# Designing a minibinder for UPF0248 protein HZB03_02475

The target is UPF0248 protein HZB03_02475 from Candidatus Woesearchaeota archaeon.

Target sequence: MQPIRELLSKIMWDPNENPELYSIFYLDRIKNKLAEVTFEDIISISENFMLITHDDEQVDIPLHRVREVRCEGKLIWQRPKSEMD

Starting binder: GGESAYSIKMRALRRRVRRDARKFARYIKRRVAEKAKGRMSKAEIRAEQRRMLLKQLQYMPPYVRERFGELVLALLAQ

Predicted starting complex, target first:
């Protein structure tokens, strides 16, 4: 399965991709539920984190908390259950 | 004639690179200003900004890396 950082980088920078069609869902440990972020709100992606704008604040989200990526609502990437936790 | 599909896609990519370079430059300026707390020289600020940019560039594909870096450096110099 493709590593999440490689998938996100491809969506961001591959000329054949349209980032506007995608949503990323990560585990919000405080609310203990999935949160949605779009590529418009991503400032940068590093080795182990994605830096996003959330409620006008900059937040580093560990990439291992990403659970799903969807394109036009359709699931295209999901973290294997063995890697959750 | 008309512009090719590839050319249209490349123009859109270049626009996204410019937009993201602006977002990253604003973030770097804010982040370094917060770290500085008025105690860093201009040279120290520039060095920290360059360090953060160089770290980010290593995670970007080569075909956008050079242009993104040039744009961020230009924005930081303003």
């Amino acid at each position: 399965m493709q590593p999440i950082r490689e998938l996100l980088s491809k969506i961001m920078w591959d000329p054949n991709e349209n980032p506007e069609l995608y949503s990323i869902f990560y585990l919000d440990r405080i609310k203990n539920k999935l949160a949605e972020v779009t590529f418009e709100d991503i400032i940068s992606i590093s080795e182990n984190f994605m830096l996003i704008t959330h409620d006008d604040e900059q937040v580093d989200i560990p990439l291992h908390r990403v659970r799903e990526v969807r394109c036009e609502g359709k699931l295209i990437w999901q973290r294997p259950k063995s890697e959750m936790d | 004639g008309g512009e090719s599909a590839y050319s249209i896609k490349m123009r859109a990519l270049r626009r996204r690179v410019r937009r993201d370079a602006r977002k990253f430059a604003r973030y770097i300026k804010r982040r370094v200003a917060e770290k500085a707390k008025g105690r860093m020289s201009k040279a120290e600020i520039r060095a920290e900004q360059r360090r953060m940019l160089l770290k980010q560039l290593q995670y970007m594909p080569p075909y956008v890396r050079e242009r993104f870096g040039e744009l961020v450096l230009a924005l930081l110099a303003q």

All structures here are predicted, and every binding outcome is computed from them rather than measured.

## The target's strands and the binder's three helices

Step 1. What does F24Q do in helix 1 of the binder?

Prediction: F24Q is predicted to bind worse. Phenylalanine rests against target S44, while glutamine only grazes target I43 and S44, so a ring probably covers this strand better. The starting design remains the current lead, and substitutions carry forward only when they outperform the lead.

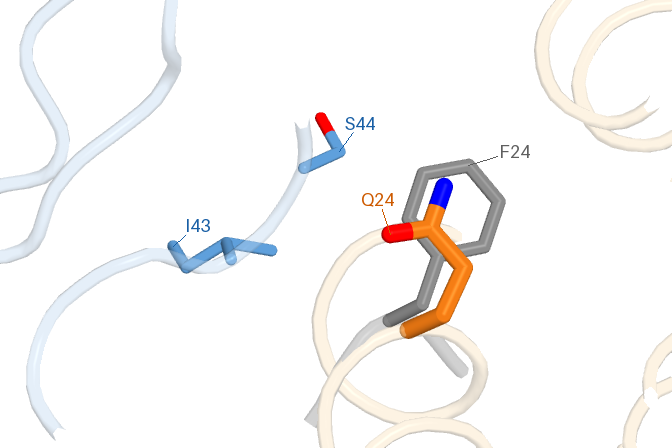
F24Q beside target I43 and S44, with the old side chain gray, the new one orange and target residues blue. The close-ups each come from a single predicted structure, whose polar contacts are dashed; the description keeps to bonds found in a majority of the models.

Step 2. How does K23F+F68R fare, in helices 1 and 3?

Prediction: The pair underperforms badly in silico. F23 meets target I43 but lacks lysine's hydrogen bonds to the target backbone at E40 and I42. R68 still touches target W13 and adds a bond to the target's I43 backbone. Elsewhere, binder L13 leaves target P15, and binder Q56 loses its bond to target I45. Neither substitution can be blamed alone.

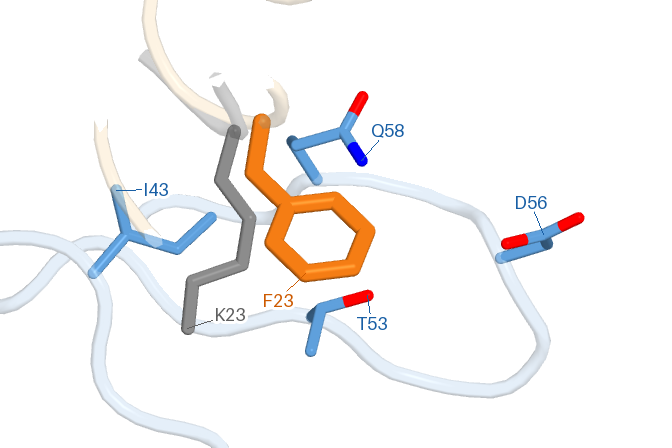
K23F near target I43, T53, D56 and Q58, with the old binder laid onto the new pose.

Step 3. What follows from Y59K in helix 2?

Prediction: Y59K is predicted to impair binding severely. Tyrosine lies against target loop residues S46 and E47. The lysine variant cannot be placed reliably, so its contacts offer no explanation.

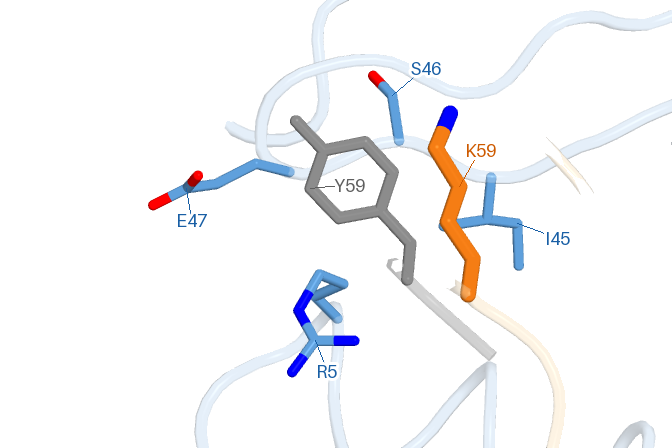
Y59K with target R5, I45, S46 and E47.

Step 4. Does G69A in helix 3 make a difference?

Prediction: G69A is predicted to be neutral and is not kept. Neither residue touches the target consistently, and binder Y63 stops leaning on target W13 at no evident cost.

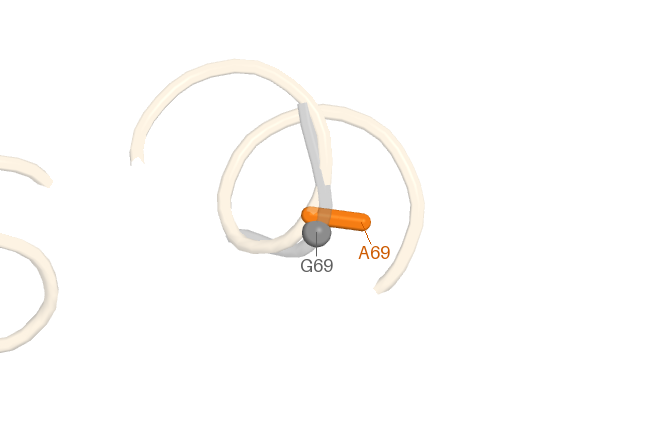
G69A, with no target residue close enough to draw.

## Long side chains on binder helices 1 and 2

Step 5. What happens with R16L in helix 1?

Prediction: R16L is predicted to be strongly deleterious. Leucine preserves contact with target P19 but cannot replace arginine's hydrogen bond to the backbone of target M12. The bond from binder Q56 to target I45 also goes. Nonpolar contact alone seems insufficient here.

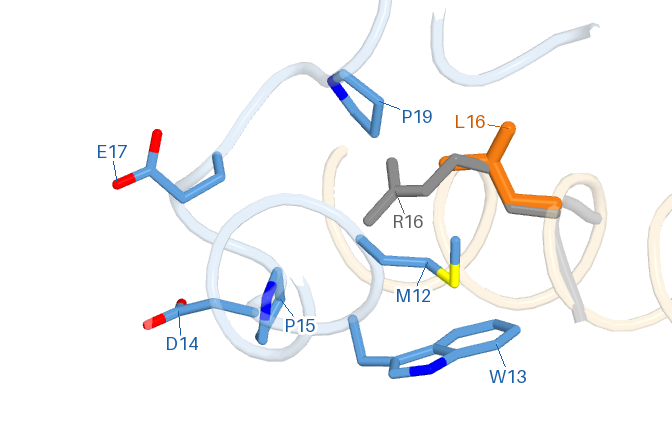
R16L among target M12, W13, P15 and P19.

Step 6. How does Y59S compare with the current lead?

Prediction: Y59S is predicted to bind far worse. Serine bonds to the backbone of target I45 and, through its own backbone, to target S9, but gives up tyrosine's contact with target S46 and E47. Binder Q56 also loses its bond to target I45, and binder Y63 its packing against target W13. The new bonds apparently cannot repay these losses.

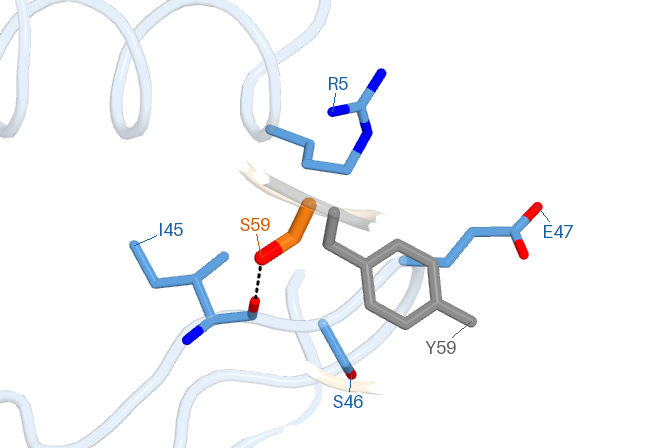
Y59S with target R5, I45, S46 and E47.

Step 7. What is the effect of K23A in helix 1?

Prediction: In silico, K23A underperforms by a wide margin. The bonds to the target backbone at E40 and I42 vanish, and alanine instead touches target I43 and bonds through its backbone to target Q58. Binder R16 gains contacts, but binder K9 and L13 let go of the target's P15–N16 loop. This suggests that K23 helps position the whole helix.

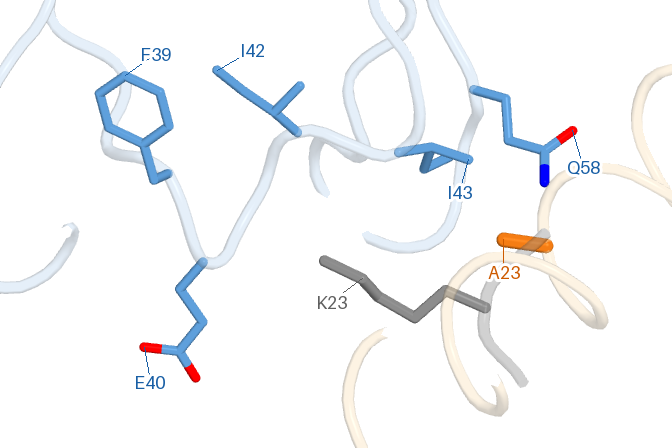
K23A near target E40, I42, I43 and Q58.

Step 8. What about K9V, early in helix 1?

Prediction: K9V is predicted to impair binding greatly. Valine still touches target P15 but cannot make lysine's hydrogen bond to target N16. That bond appears to matter more than the packing gained by binder R30 against target Q58 and binder Y63 against target P15.

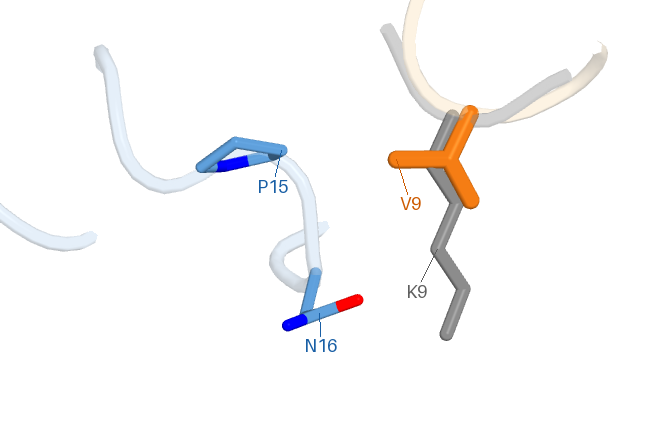
K9V beside target P15 and N16.

Step 9. How do two aromatic substitutions, K9Y+R16F, perform?

Prediction: Together they are predicted to be highly deleterious. They replace the side chains that bond to target N16 and M12, but no trustworthy pose emerges, so the new contacts and each substitution's share are unknown.

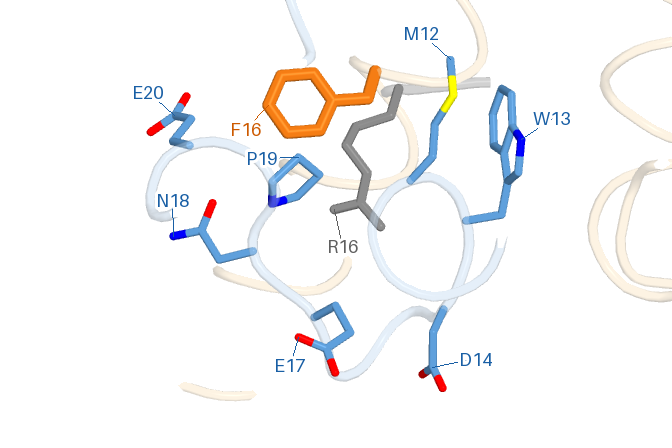
R16F among target M12, W13, E17 and P19.

## Target W13 and the I43–E47 stretch

Step 10. What does adding a hydroxyl through F24Y do?

Prediction: F24Y is predicted to bind about as well as the current lead, which keeps F24. Tyrosine retains the contact with target S44 and also reaches target I43. Set beside F24Q, this suggests that the aromatic ring is the useful feature.

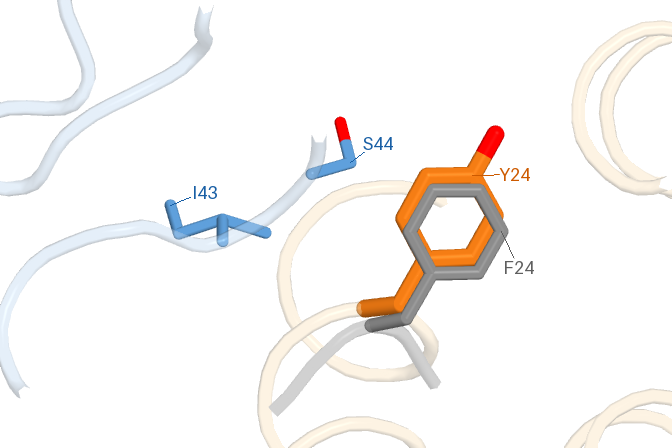
F24Y beside target I43 and S44.

Step 11. What comes of V17I+Q56T, in helices 1 and 2?

Prediction: The combination is predicted to be neutral and is not adopted. Isoleucine takes over valine's contact with target W13, and threonine preserves glutamine's bond to the backbone of target I45. Binder Y59 gains contact with target R5, while binder Y63 disengages from target W13.

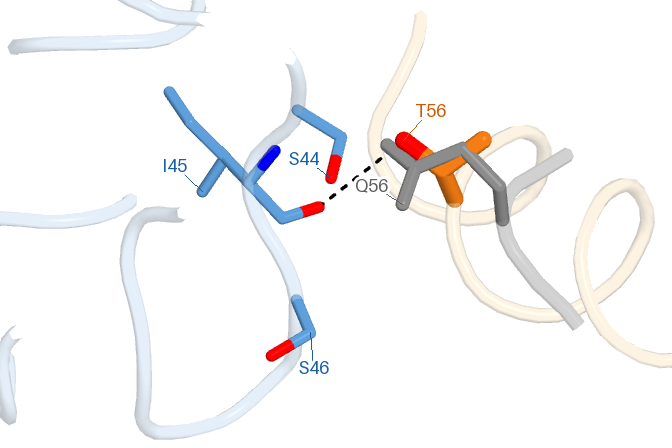
Q56T alongside target S44, I45 and S46.

Step 12. How does Y6E+Y63S fare, in helix 1 and the loop after helix 2?

Prediction: Y6E+Y63S is predicted to improve binding and becomes the current lead. Binder position 6 has no lasting target contact before or after. Y63 touches target W13 and bonds to its backbone, whereas serine does neither. The contacts do not explain the gain, and neither substitution can be credited alone.

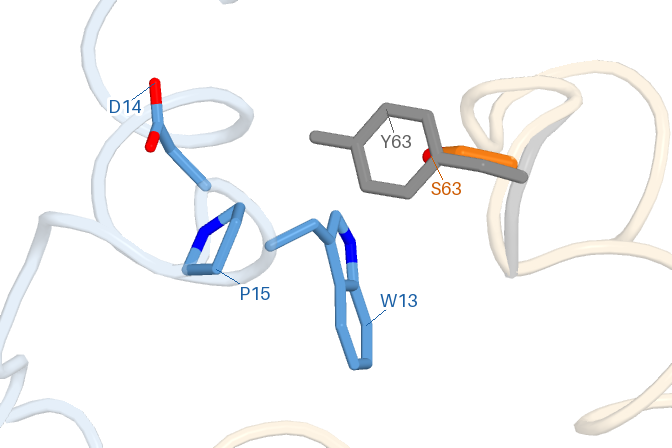
Y63S near target W13, D14 and P15.

Step 13. What does Y59E do to the new lead?

Prediction: Y59E underperforms in silico. Glutamate maintains contact with target S46 and E47 and bonds to the latter's backbone, but it brings two negative charges together. Repulsion may explain the decline, and the retained packing may explain why it is milder than with serine.

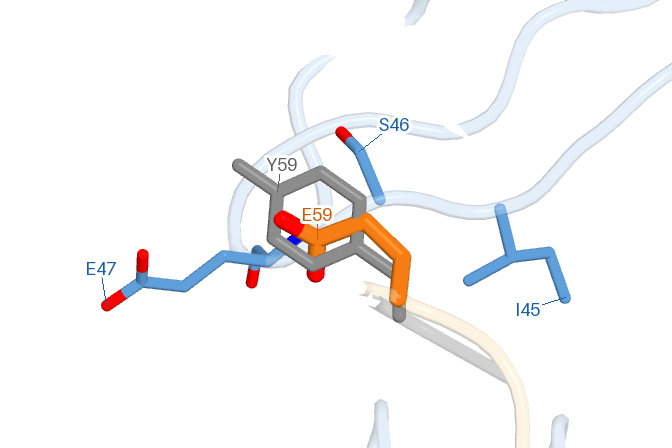
Y59E with target I45, S46 and E47.

Step 14. How does the binder's loop respond to P61K?

Prediction: P61K is predicted to bind much worse. Proline sits against target W13, whereas lysine meets target S9 instead. Losing the tryptophan contact, and perhaps proline's stiffening of the loop, is a plausible cause.

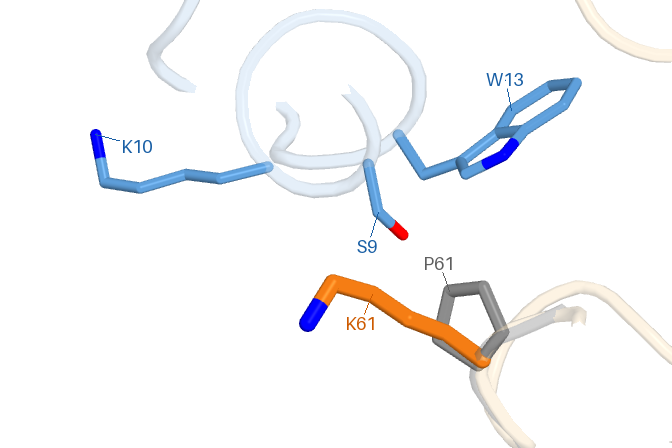
P61K near target S9, K10 and W13.

Step 15. And V64W, in the same loop?

Prediction: V64W is predicted to be deleterious. Both side chains touch target W13, but binder D20 loses its own contact with that residue. The larger ring may crowd a site shared by several binder side chains.

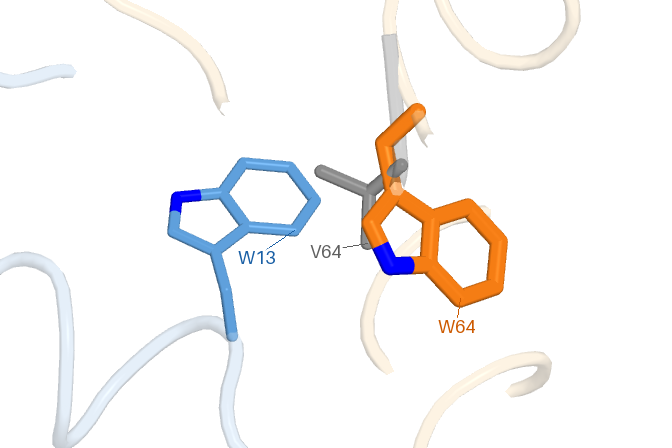
V64W beside target W13.

## Along binder helix 1

Step 16. What results from the charge reversal K9D?

Prediction: K9D is predicted to impair binding sharply. Aspartate stays against target P15 but loses both the packing and the hydrogen bond with target N16. As with valine, the shorter side chain seems unable to supply lysine's reach and donor group.

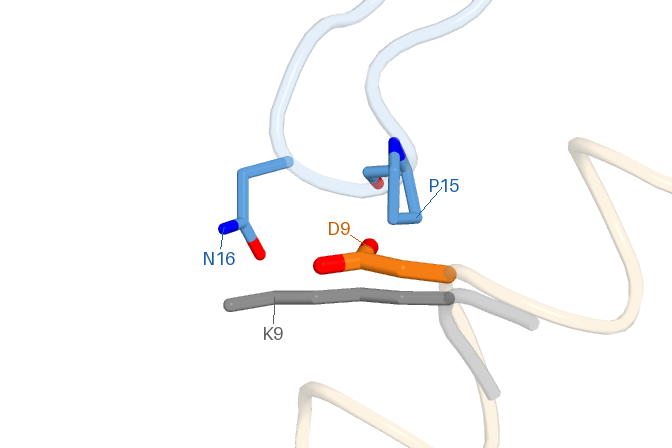
K9D beside target P15 and N16.

Step 17. How does F24A+R30N compare?

Prediction: This pair underperforms heavily in silico. Alanine gives up the ring's contact with target S44, and asparagine gives up arginine's bond to target Q58. Binder Q56 also loses its bond to target I45, although binder F68 gains contact with target W13. The result fits a need for a ring at binder position 24 but does not isolate it.

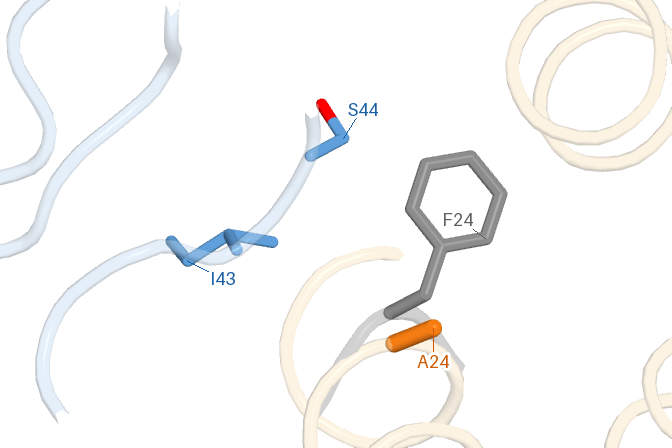
F24A beside target I43 and S44.

Step 18. What changes with D20Q?

Prediction: D20Q is predicted to be beneficial and joins Y6E+Y63S in the current lead. Aspartate touches only target W13. Glutamine also reaches target M12 and bonds to the target backbone at I42 and I43. Binder R16 and K23 gain packing against target M12 and I43 respectively, while binder K9 loses its packing against target N16. A longer, uncharged side chain seems to bridge the target's helix and strand better.

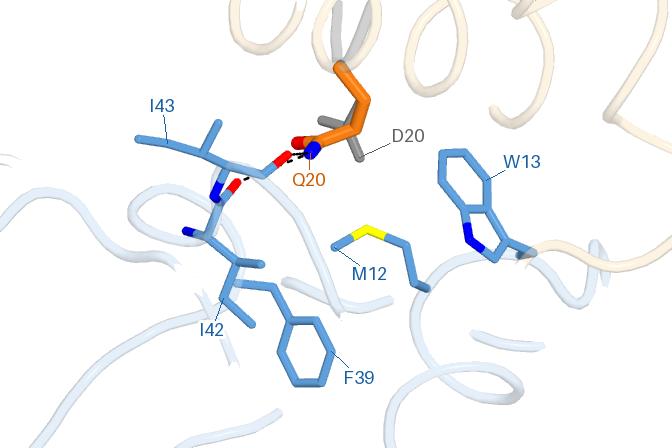
D20Q among target M12, W13, F39, I42 and I43.

Step 19. What does Q20M do at the same position?

Prediction: Q20M performs about the same in silico, so glutamine stays. Methionine loses the backbone bonds but nestles against target M12, W13, I42 and I43. Those bonds therefore look replaceable, and the advantage over aspartate may lie in length and lack of charge.

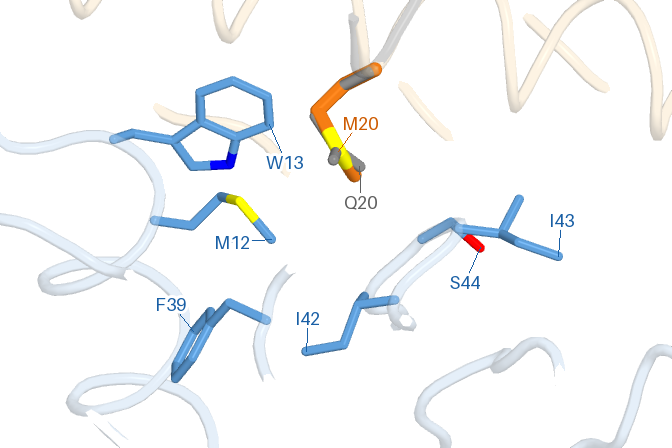
Q20M among target M12, W13, I42 and I43.

## The whole interface

The best design carries Y6E+D20Q+Y63S. It is predicted to bind far better than the starting binder, and its interface is modelled with confidence.

Final binder: GGESAESIKMRALRRRVRRQARKFARYIKRRVAEKAKGRMSKAEIRAEQRRMLLKQLQYMPPSVRERFGELVLALLAQ

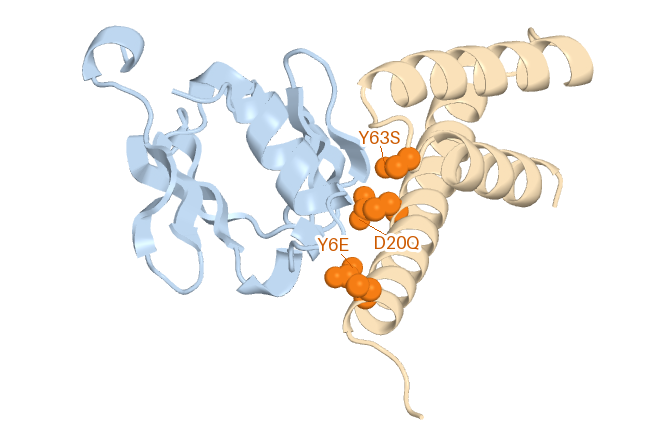
The final complex, with the target pale blue, the binder pale orange and side chains that differ from the start as orange spheres.

## What this target wants from a binder

The predictions favor nonpolar side chains around target W13 and P15, supplied by binder M10, L13, V17, M60, P61 and V64. Beside them, binder position 20 does best with a long, uncharged residue, either glutamine or methionine.

They also favor long hydrogen-bond donors along helix 1: binder K9 for target N16, binder R16 for the target's M12 backbone, and binder K23 for the target backbone at E40 and I42. Every variant replacing one of these is predicted to bind far worse.

Along the target's strands and adjoining loop, the preference is for aromatic rings: phenylalanine or tyrosine at binder position 24 and tyrosine at 59. Binder Y27 covers target I43, L51 and Q58, though it is never varied. Glutamine or threonine at binder position 56 can bond to the backbone of target I45.

On the binder, the predictions argue against shortening the helix 1 donors or making them nonpolar, removing the rings at 24 or 59, placing an acid beside target E47, and introducing lysine at 61 or tryptophan at 64.